# Antibody Fv variants against a Bacteroidota copper chaperone

The target was a copper chaperone from Bacteroidota: MNTENILLFKSNIKTASDKFAVERILDIHPHIEQWTVDQQDEDCILRVISPRLTHNHVIDMVRGCGYHCEELKD

Starting Fv, numbered sequentially along each chain: VH: QVQLQQSGPRLVRPSQTLSLTCAISGDSVTNKDAIWSWIRQSPSRGLEWLGRTYKVSRFRNDYAVSVKSRITVNPDTSRNQFTLQLNSVTPEDTALYYCAREVMNGVSFVLDYWGQGTLVTVSS VL: QSALTQPASVSGSPGQSITISCTGTSSDVAKLKGVSWYQQHPDKAPKVLLYDVSQRPSGVSSRFSGSKSGNTASLTISGLQAEDQADYHCSSLTKDIKIVFGGGTKLTVL

The two are predicted to dock like this:
């Protein structure tokens, strides 16, 4: 699942409260088509569908909310 | 050319585990640009996406909410295949089961290659 | 009860155009993200016709077109032919980036 329009991240967005905190930024972003966090994965995988954003754009946003976020690389 | 070949028993008794295998040729279960999925189809429910496995660093899974408590999808890299296990089956799990390759085209997730289908009957 | 609603059946005569709708009825699918359409002939696996609402894969006839407005996506088949008699399924992404299908539409040609 590593295509140019989906961005994957390891995060510490573990609880519903954590998800609400990032939701307020990610839901309104004009270049995020869709996003989700798999909170049952031990890496709390953040998935962002965006044809225009880079990994660093999303990392900066999530870290700005106070959460860990790094590119999930092979 | 990608081909998906299904195998597994066609009759399963209630409360047992349904197990199906999907063998992949022309691609790899470890392909980072591909997702490996199970779908079923019944007259009453139509097509129903069940879940997926895909590799990013390690294999990861997503499952449909309706079966999440009972389903496991396992990759097997040595045999280049992936399996479906559905526990505690009832007659409502009677369906035509498909495996498929799932890929991202644009912003859609598309099922571009499908197995031949396996009709599984859950009956006493 | 599918979260994506399609008519159970539609019919048309050769040469006519027909439209099949796909409506997102829950908040999880109402935005119709990543809409795809599949054609399925009897005893065959589904085959993708359209993705991203309106994009045709290589080898799919331009008689098949798609659109979206509000919470409804549409598949239009122009110049209807006998071999178009099949089941048609829409799909969309949930908020959790999982696939859901519509209930399917049986198209009868005359």

All structures and binding effects described here were computed, not measured.

## Candidate 1

Heavy-chain Lys55Asn was paired with light-chain Asp96Thr. The lysine had only grazed target Asp74, while the aspartate had hydrogen-bonded to target Thr36. The pair was expected to weaken binding greatly, and the starting design remained the baseline. No reliable pose emerged. Losing the hydrogen bond may have contributed, but neither substitution was tested alone.

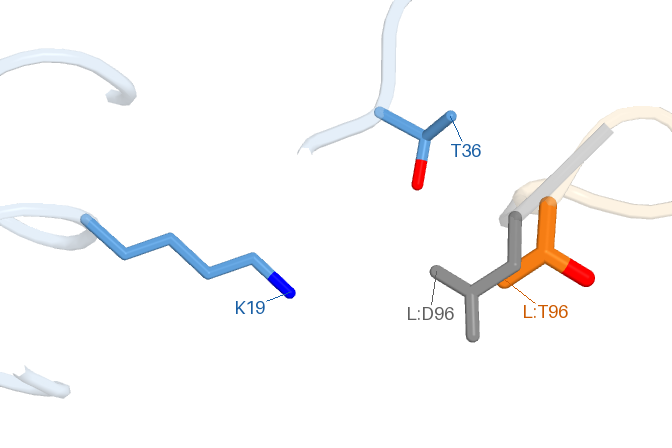
Light-chain Asp96Thr near target Lys19 and Thr36, with the old side chain gray, the new one orange and target residues blue. Dashes in these pictures mark polar contacts in a single prediction; only those that persist from model to model count as bonds in the text.

## Candidate 2

Heavy-chain Lys32His and Met104His replaced a lysine resting against target Asp74 and a methionine covering target Asn5, Ile6 and Ile49. Relative to the baseline, the predicted association was much weaker, and both were discarded. The Fv could not be placed with confidence. A rigid, polar imidazole might suit the isoleucines less than flexible methionine, although either substitution could have been responsible.

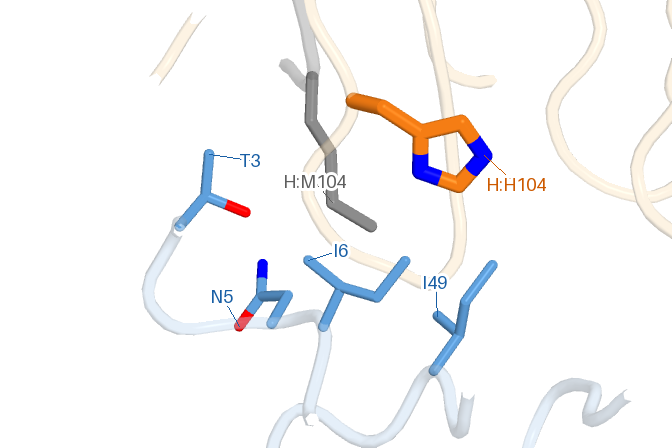
Heavy-chain Met104His overlaid on the earlier pose, with target Thr3, Asn5, Ile6 and Ile49.

## Candidate 3

Heavy-chain Asn105Leu altered a CDR-H3 residue with no persistent target contact. The model suggested enhanced recognition of the target, and this candidate became the baseline. Leucine formed no lasting contact either, so the contacts left the gain unexplained.

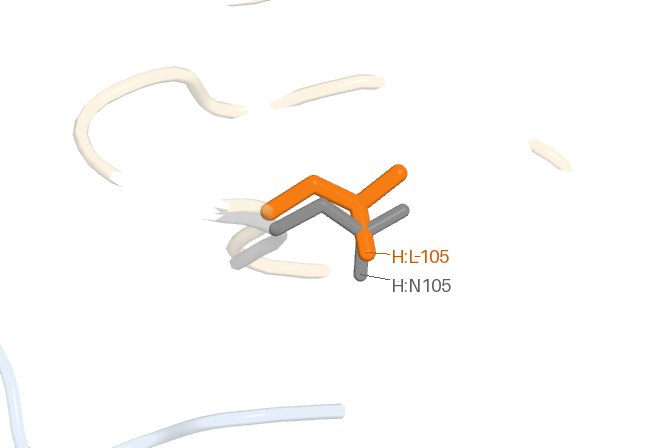
Heavy-chain Asn105Leu, with no target residue close enough to draw.

## Candidate 4

Heavy-chain Ile35Trp and Ser57Gly were combined. The isoleucine, in CDR-H1, had not consistently reached the target, and the serine, in CDR-H2, had brushed target Lys73 and Asp74. Predicted binding improved greatly, and both were carried forward.

The tryptophan lay against target Ile6, and the glycine backbone hydrogen-bonded to target Asp74. Target Asn2 also gained packing from heavy-chain Met104 and a hydrogen bond from the heavy-chain Gly106 backbone. The large indole plausibly reached nonpolar surface that isoleucine could not, while glycine may have relaxed its loop, but their contributions were not separated.

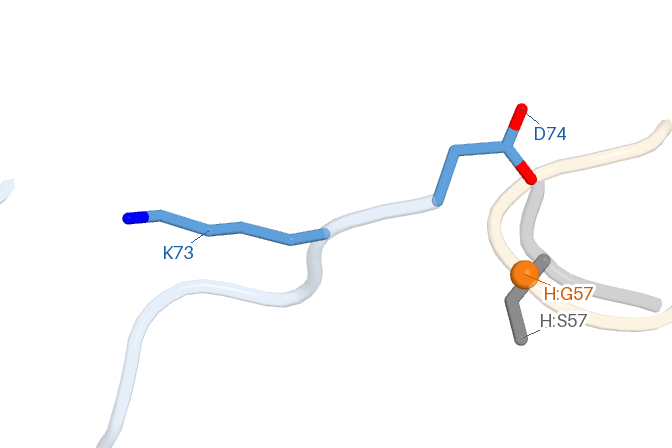
Heavy-chain Ser57Gly beside target Lys73 and Asp74.

## Candidate 5

Heavy-chain Gly57Asn accompanied light-chain Ile97Ala. The glycine backbone had bonded to target Asp74, and the isoleucine had lain across target strand residues Gln34, Trp35, Thr36, Arg47 and Ile49. Much weaker binding was expected, and the baseline was kept. The resulting pose was uncertain. Alanine probably left the strand surface poorly covered, and asparagine may have restricted the CDR-H2 backbone.

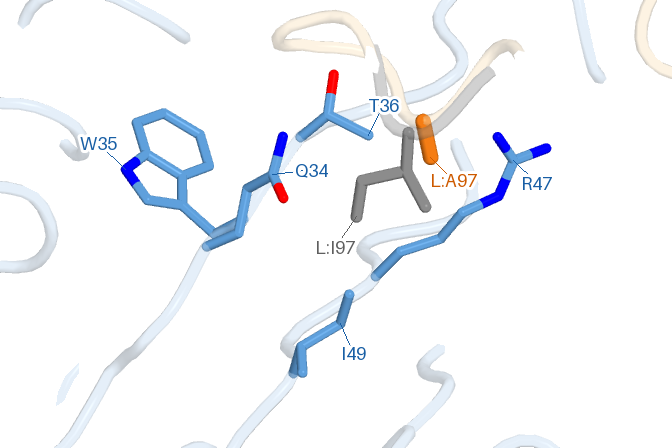
Light-chain Ile97Ala overlaid on the earlier pose, with target Gln34, Trp35, Thr36, Arg47 and Ile49.

## Candidate 6

Light-chain Ile97Arg alone replaced the same strand-covering isoleucine. Compared with the baseline, it sharply weakened the computed association and was dropped. No dependable pose was obtained. Arginine would bring a long, positive side chain near target Arg47. Taken with the alanine variant, this suggested a preference for a medium-sized hydrophobic residue.

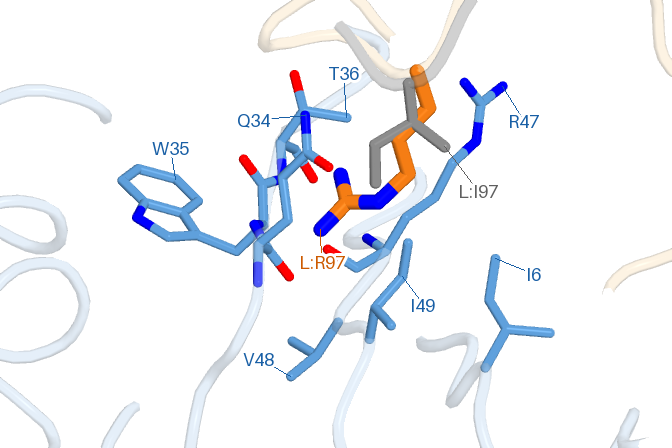
Light-chain Ile97Arg overlaid on the earlier pose, with target residues including Gln34, Trp35, Thr36, Arg47 and Ile49.

## Candidate 7

Heavy-chain Tyr54Thr was paired with light-chain Leu93Gln. The tyrosine had hydrogen-bonded to target Arg47, whereas the leucine had only skimmed target Gln34 and Ile49. Modelling indicated better recognition, and both entered the baseline.

The threonine had no stable target contact, but the glutamine hydrogen-bonded to target Gln34. An amide may have suited that polar neighbor better than leucine did, although removing the bulky tyrosine could also have helped.

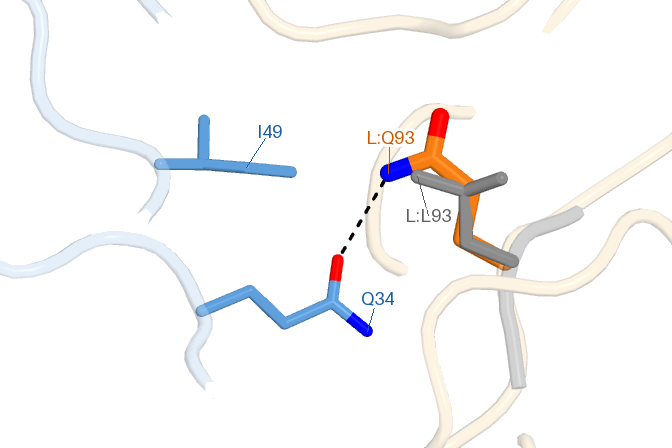
Light-chain Leu93Gln beside target Gln34 and Ile49.

## Candidate 8

Heavy-chain Lys32Glu reversed the charge of a CDR-H1 residue in marginal contact with target Thr3 and Asp74. Modelled binding worsened greatly, so lysine was retained. The glutamate sat near the likewise negative target Asp74, probably turning attraction into repulsion. Charges act at a distance, so even a lightly engaged residue can matter.

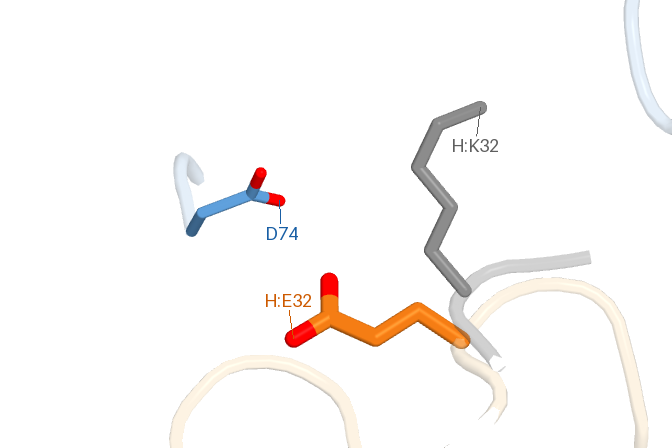
Heavy-chain Lys32Glu near target Asp74.

## Candidate 9

Heavy-chain Gly106Gln and Phe109Glu both altered CDR-H3. The glycine backbone had hydrogen-bonded to target Asn2 and Asn5, and the phenylalanine had rested on target Ile6. The expectation was a large loss of binding, and neither was kept. The model gave no trustworthy placement. Glutamine may have distorted the loop, or a carboxylate may have been costly to bury against isoleucine.

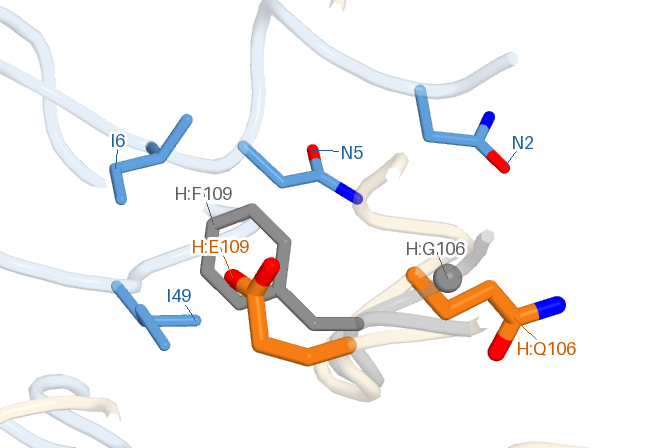
Heavy-chain Gly106Gln and Phe109Glu overlaid on the earlier pose, with target Asn2, Asn5, Ile6 and Ile49.

## Candidate 10

Heavy-chain Lys32Ser and Gly57Ser changed the lysine that grazed target Thr3 and Asp74 and the glycine whose backbone bonded to that same aspartate. Against the baseline, the predicted association was far weaker, and both were rejected. The binding geometry remained unresolved. Lost positive charge or reduced backbone freedom near the target's C-terminus could have been the cause.

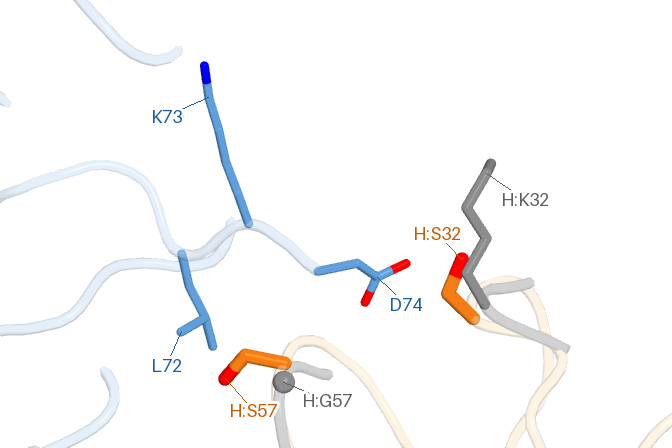
Heavy-chain Lys32Ser and Gly57Ser overlaid on the earlier pose, with target Leu72, Lys73 and Asp74.

## Candidate 11

Heavy-chain Trp35Arg was combined with heavy-chain Met104Phe. The tryptophan had covered target Ile6. The methionine had contacted target Asn2, Asn5, Ile6 and Ile49, sharing a backbone-to-backbone hydrogen bond with the first. The model suggested severely hindered recognition, and the baseline stood.

Arginine did not steadily engage the target. Phenylalanine kept the methionine's other contacts but lost target Asn2, as did heavy-chain Gly106. Both reduced hydrophobic cover and a looser hold on the target's N-terminus were plausible causes.

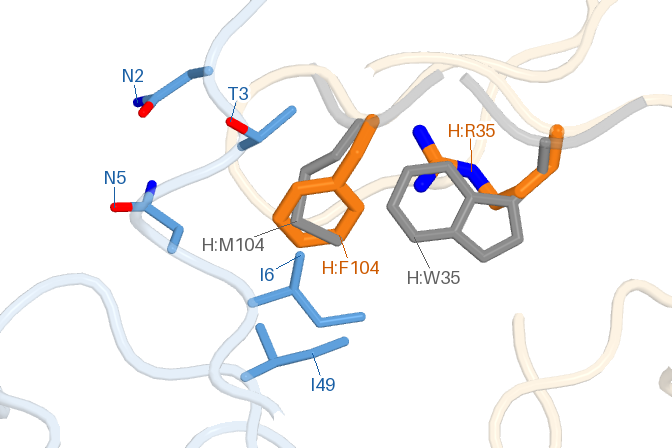
Heavy-chain Trp35Arg and Met104Phe with target Asn2, Thr3, Asn5, Ile6 and Ile49.

## Candidate 12

Heavy-chain Gly106Gln was paired with light-chain Lys33Tyr. The glycine had bonded to target Asn2 and Asn5. The lysine had formed a salt bridge with target Glu33, hydrogen-bonded to its backbone and leaned on target Gln34. Computed binding deteriorated sharply, and neither was adopted. No pose was reliable. Tyrosine could not have preserved the salt bridge, but the glutamine, shared with candidate 9, was also a possible cause.

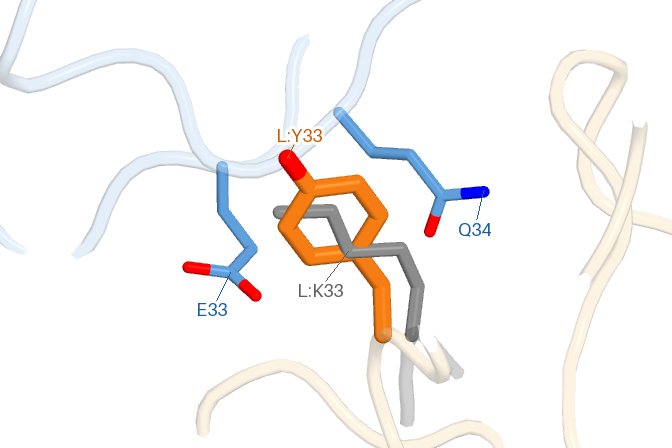
Light-chain Lys33Tyr overlaid on the earlier pose, with target Glu33 and Gln34.

## Candidate 13

Heavy-chain Asp33Ser shortened a CDR-H1 side chain that had touched and hydrogen-bonded to target Thr3. It was expected to weaken binding and was set aside. Serine made no sustained contact, and heavy-chain Met104 and Gly106 both released target Asn2. The aspartate may therefore have helped hold the target's N-terminus against CDR-H3.

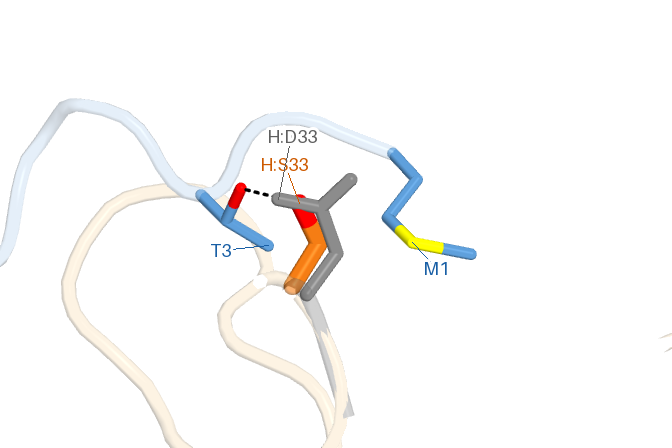
Heavy-chain Asp33Ser near target Met1 and Thr3.

## Candidate 14

Heavy-chain Val103Trp enlarged a CDR-H3 residue that had nestled against target Met1. Relative to the baseline, the modelled association weakened greatly, so valine stayed. The tryptophan found no steady partner and the pose shifted, separating heavy-chain Trp35 from target Ile6 and heavy-chain Met104 from target Asn2. The indole was probably too bulky for the original arrangement.

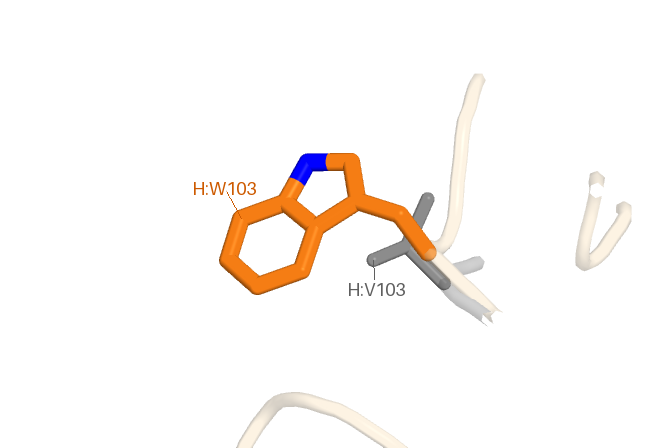
Heavy-chain Val103Trp with the old binder overlaid on the new pose and no target residue near enough to draw.

## Candidate 15

Light-chain Thr94Ser removed a methyl group from a CDR-L3 residue whose backbone hydrogen-bonded to target Gln34. The model suggested essentially unaffected recognition, and the baseline was retained. Serine kept the bond, presumably because a main-chain interaction had little need of the methyl group.

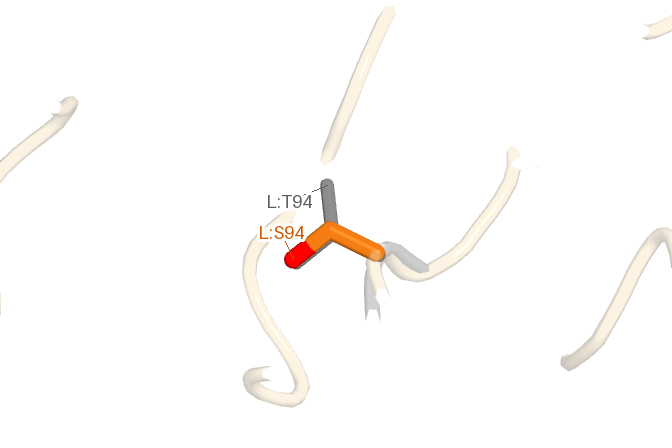
Light-chain Thr94Ser, with no target residue within drawing range.

## Final design and target preferences

Candidate 7 was the best overall, with much stronger predicted binding than the start and a confidently modelled interface. It carried heavy-chain Ile35Trp, Tyr54Thr, Ser57Gly and Asn105Leu, plus light-chain Leu93Gln.

Final sequence: VH: QVQLQQSGPRLVRPSQTLSLTCAISGDSVTNKDAWWSWIRQSPSRGLEWLGRTTKVGRFRNDYAVSVKSRITVNPDTSRNQFTLQLNSVTPEDTALYYCAREVMLGVSFVLDYWGQGTLVTVSS VL: QSALTQPASVSGSPGQSITISCTGTSSDVAKLKGVSWYQQHPDKAPKVLLYDVSQRPSGVSSRFSGSKSGNTASLTISGLQAEDQADYHCSSQTKDIKIVFGGGTKLTVL

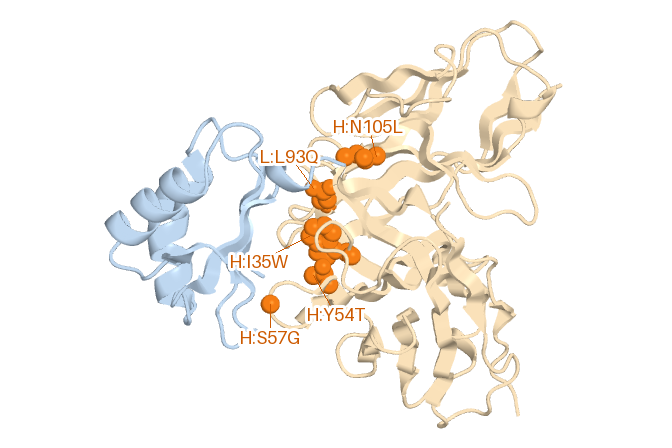
The final complex, with the target pale blue, the binder pale orange and side chains that differ from the start as orange spheres.

The predictions favored hydrophobic cover over the target's strands: aromatic heavy-chain Trp35 and Phe109 on target Ile6, flexible heavy-chain Met104 across target Ile6 and Ile49, and branched light-chain Ile97 over target Gln34 to Thr36. At the target's N-terminus, they favored compact heavy-chain Val103 and hydrogen bonds from heavy-chain Asp33 and the Gly106 backbone. Heavy-chain Leu105 was preferred without an evident contact.

Polar surfaces were best matched by complementary groups. Light-chain Lys33 paired with target Glu33, light-chain Gln93 with target Gln34, and light-chain Asp96 with target Thr36. Positive heavy-chain Lys32 and flexible Gly57 were favored near target Asp74. Heavy-chain Arg58 and Arg60, never varied, met the acidic target loop containing Asp41 and Asp43. Light-chain position 94 accepted threonine or serine.

Many of these preferences rested on paired substitutions. Single substitutions gave the clearest predictions of what to avoid: negative charge at heavy-chain position 32, shortening heavy-chain Asp33 to serine, a bulky ring at heavy-chain position 103, and arginine at light-chain position 97.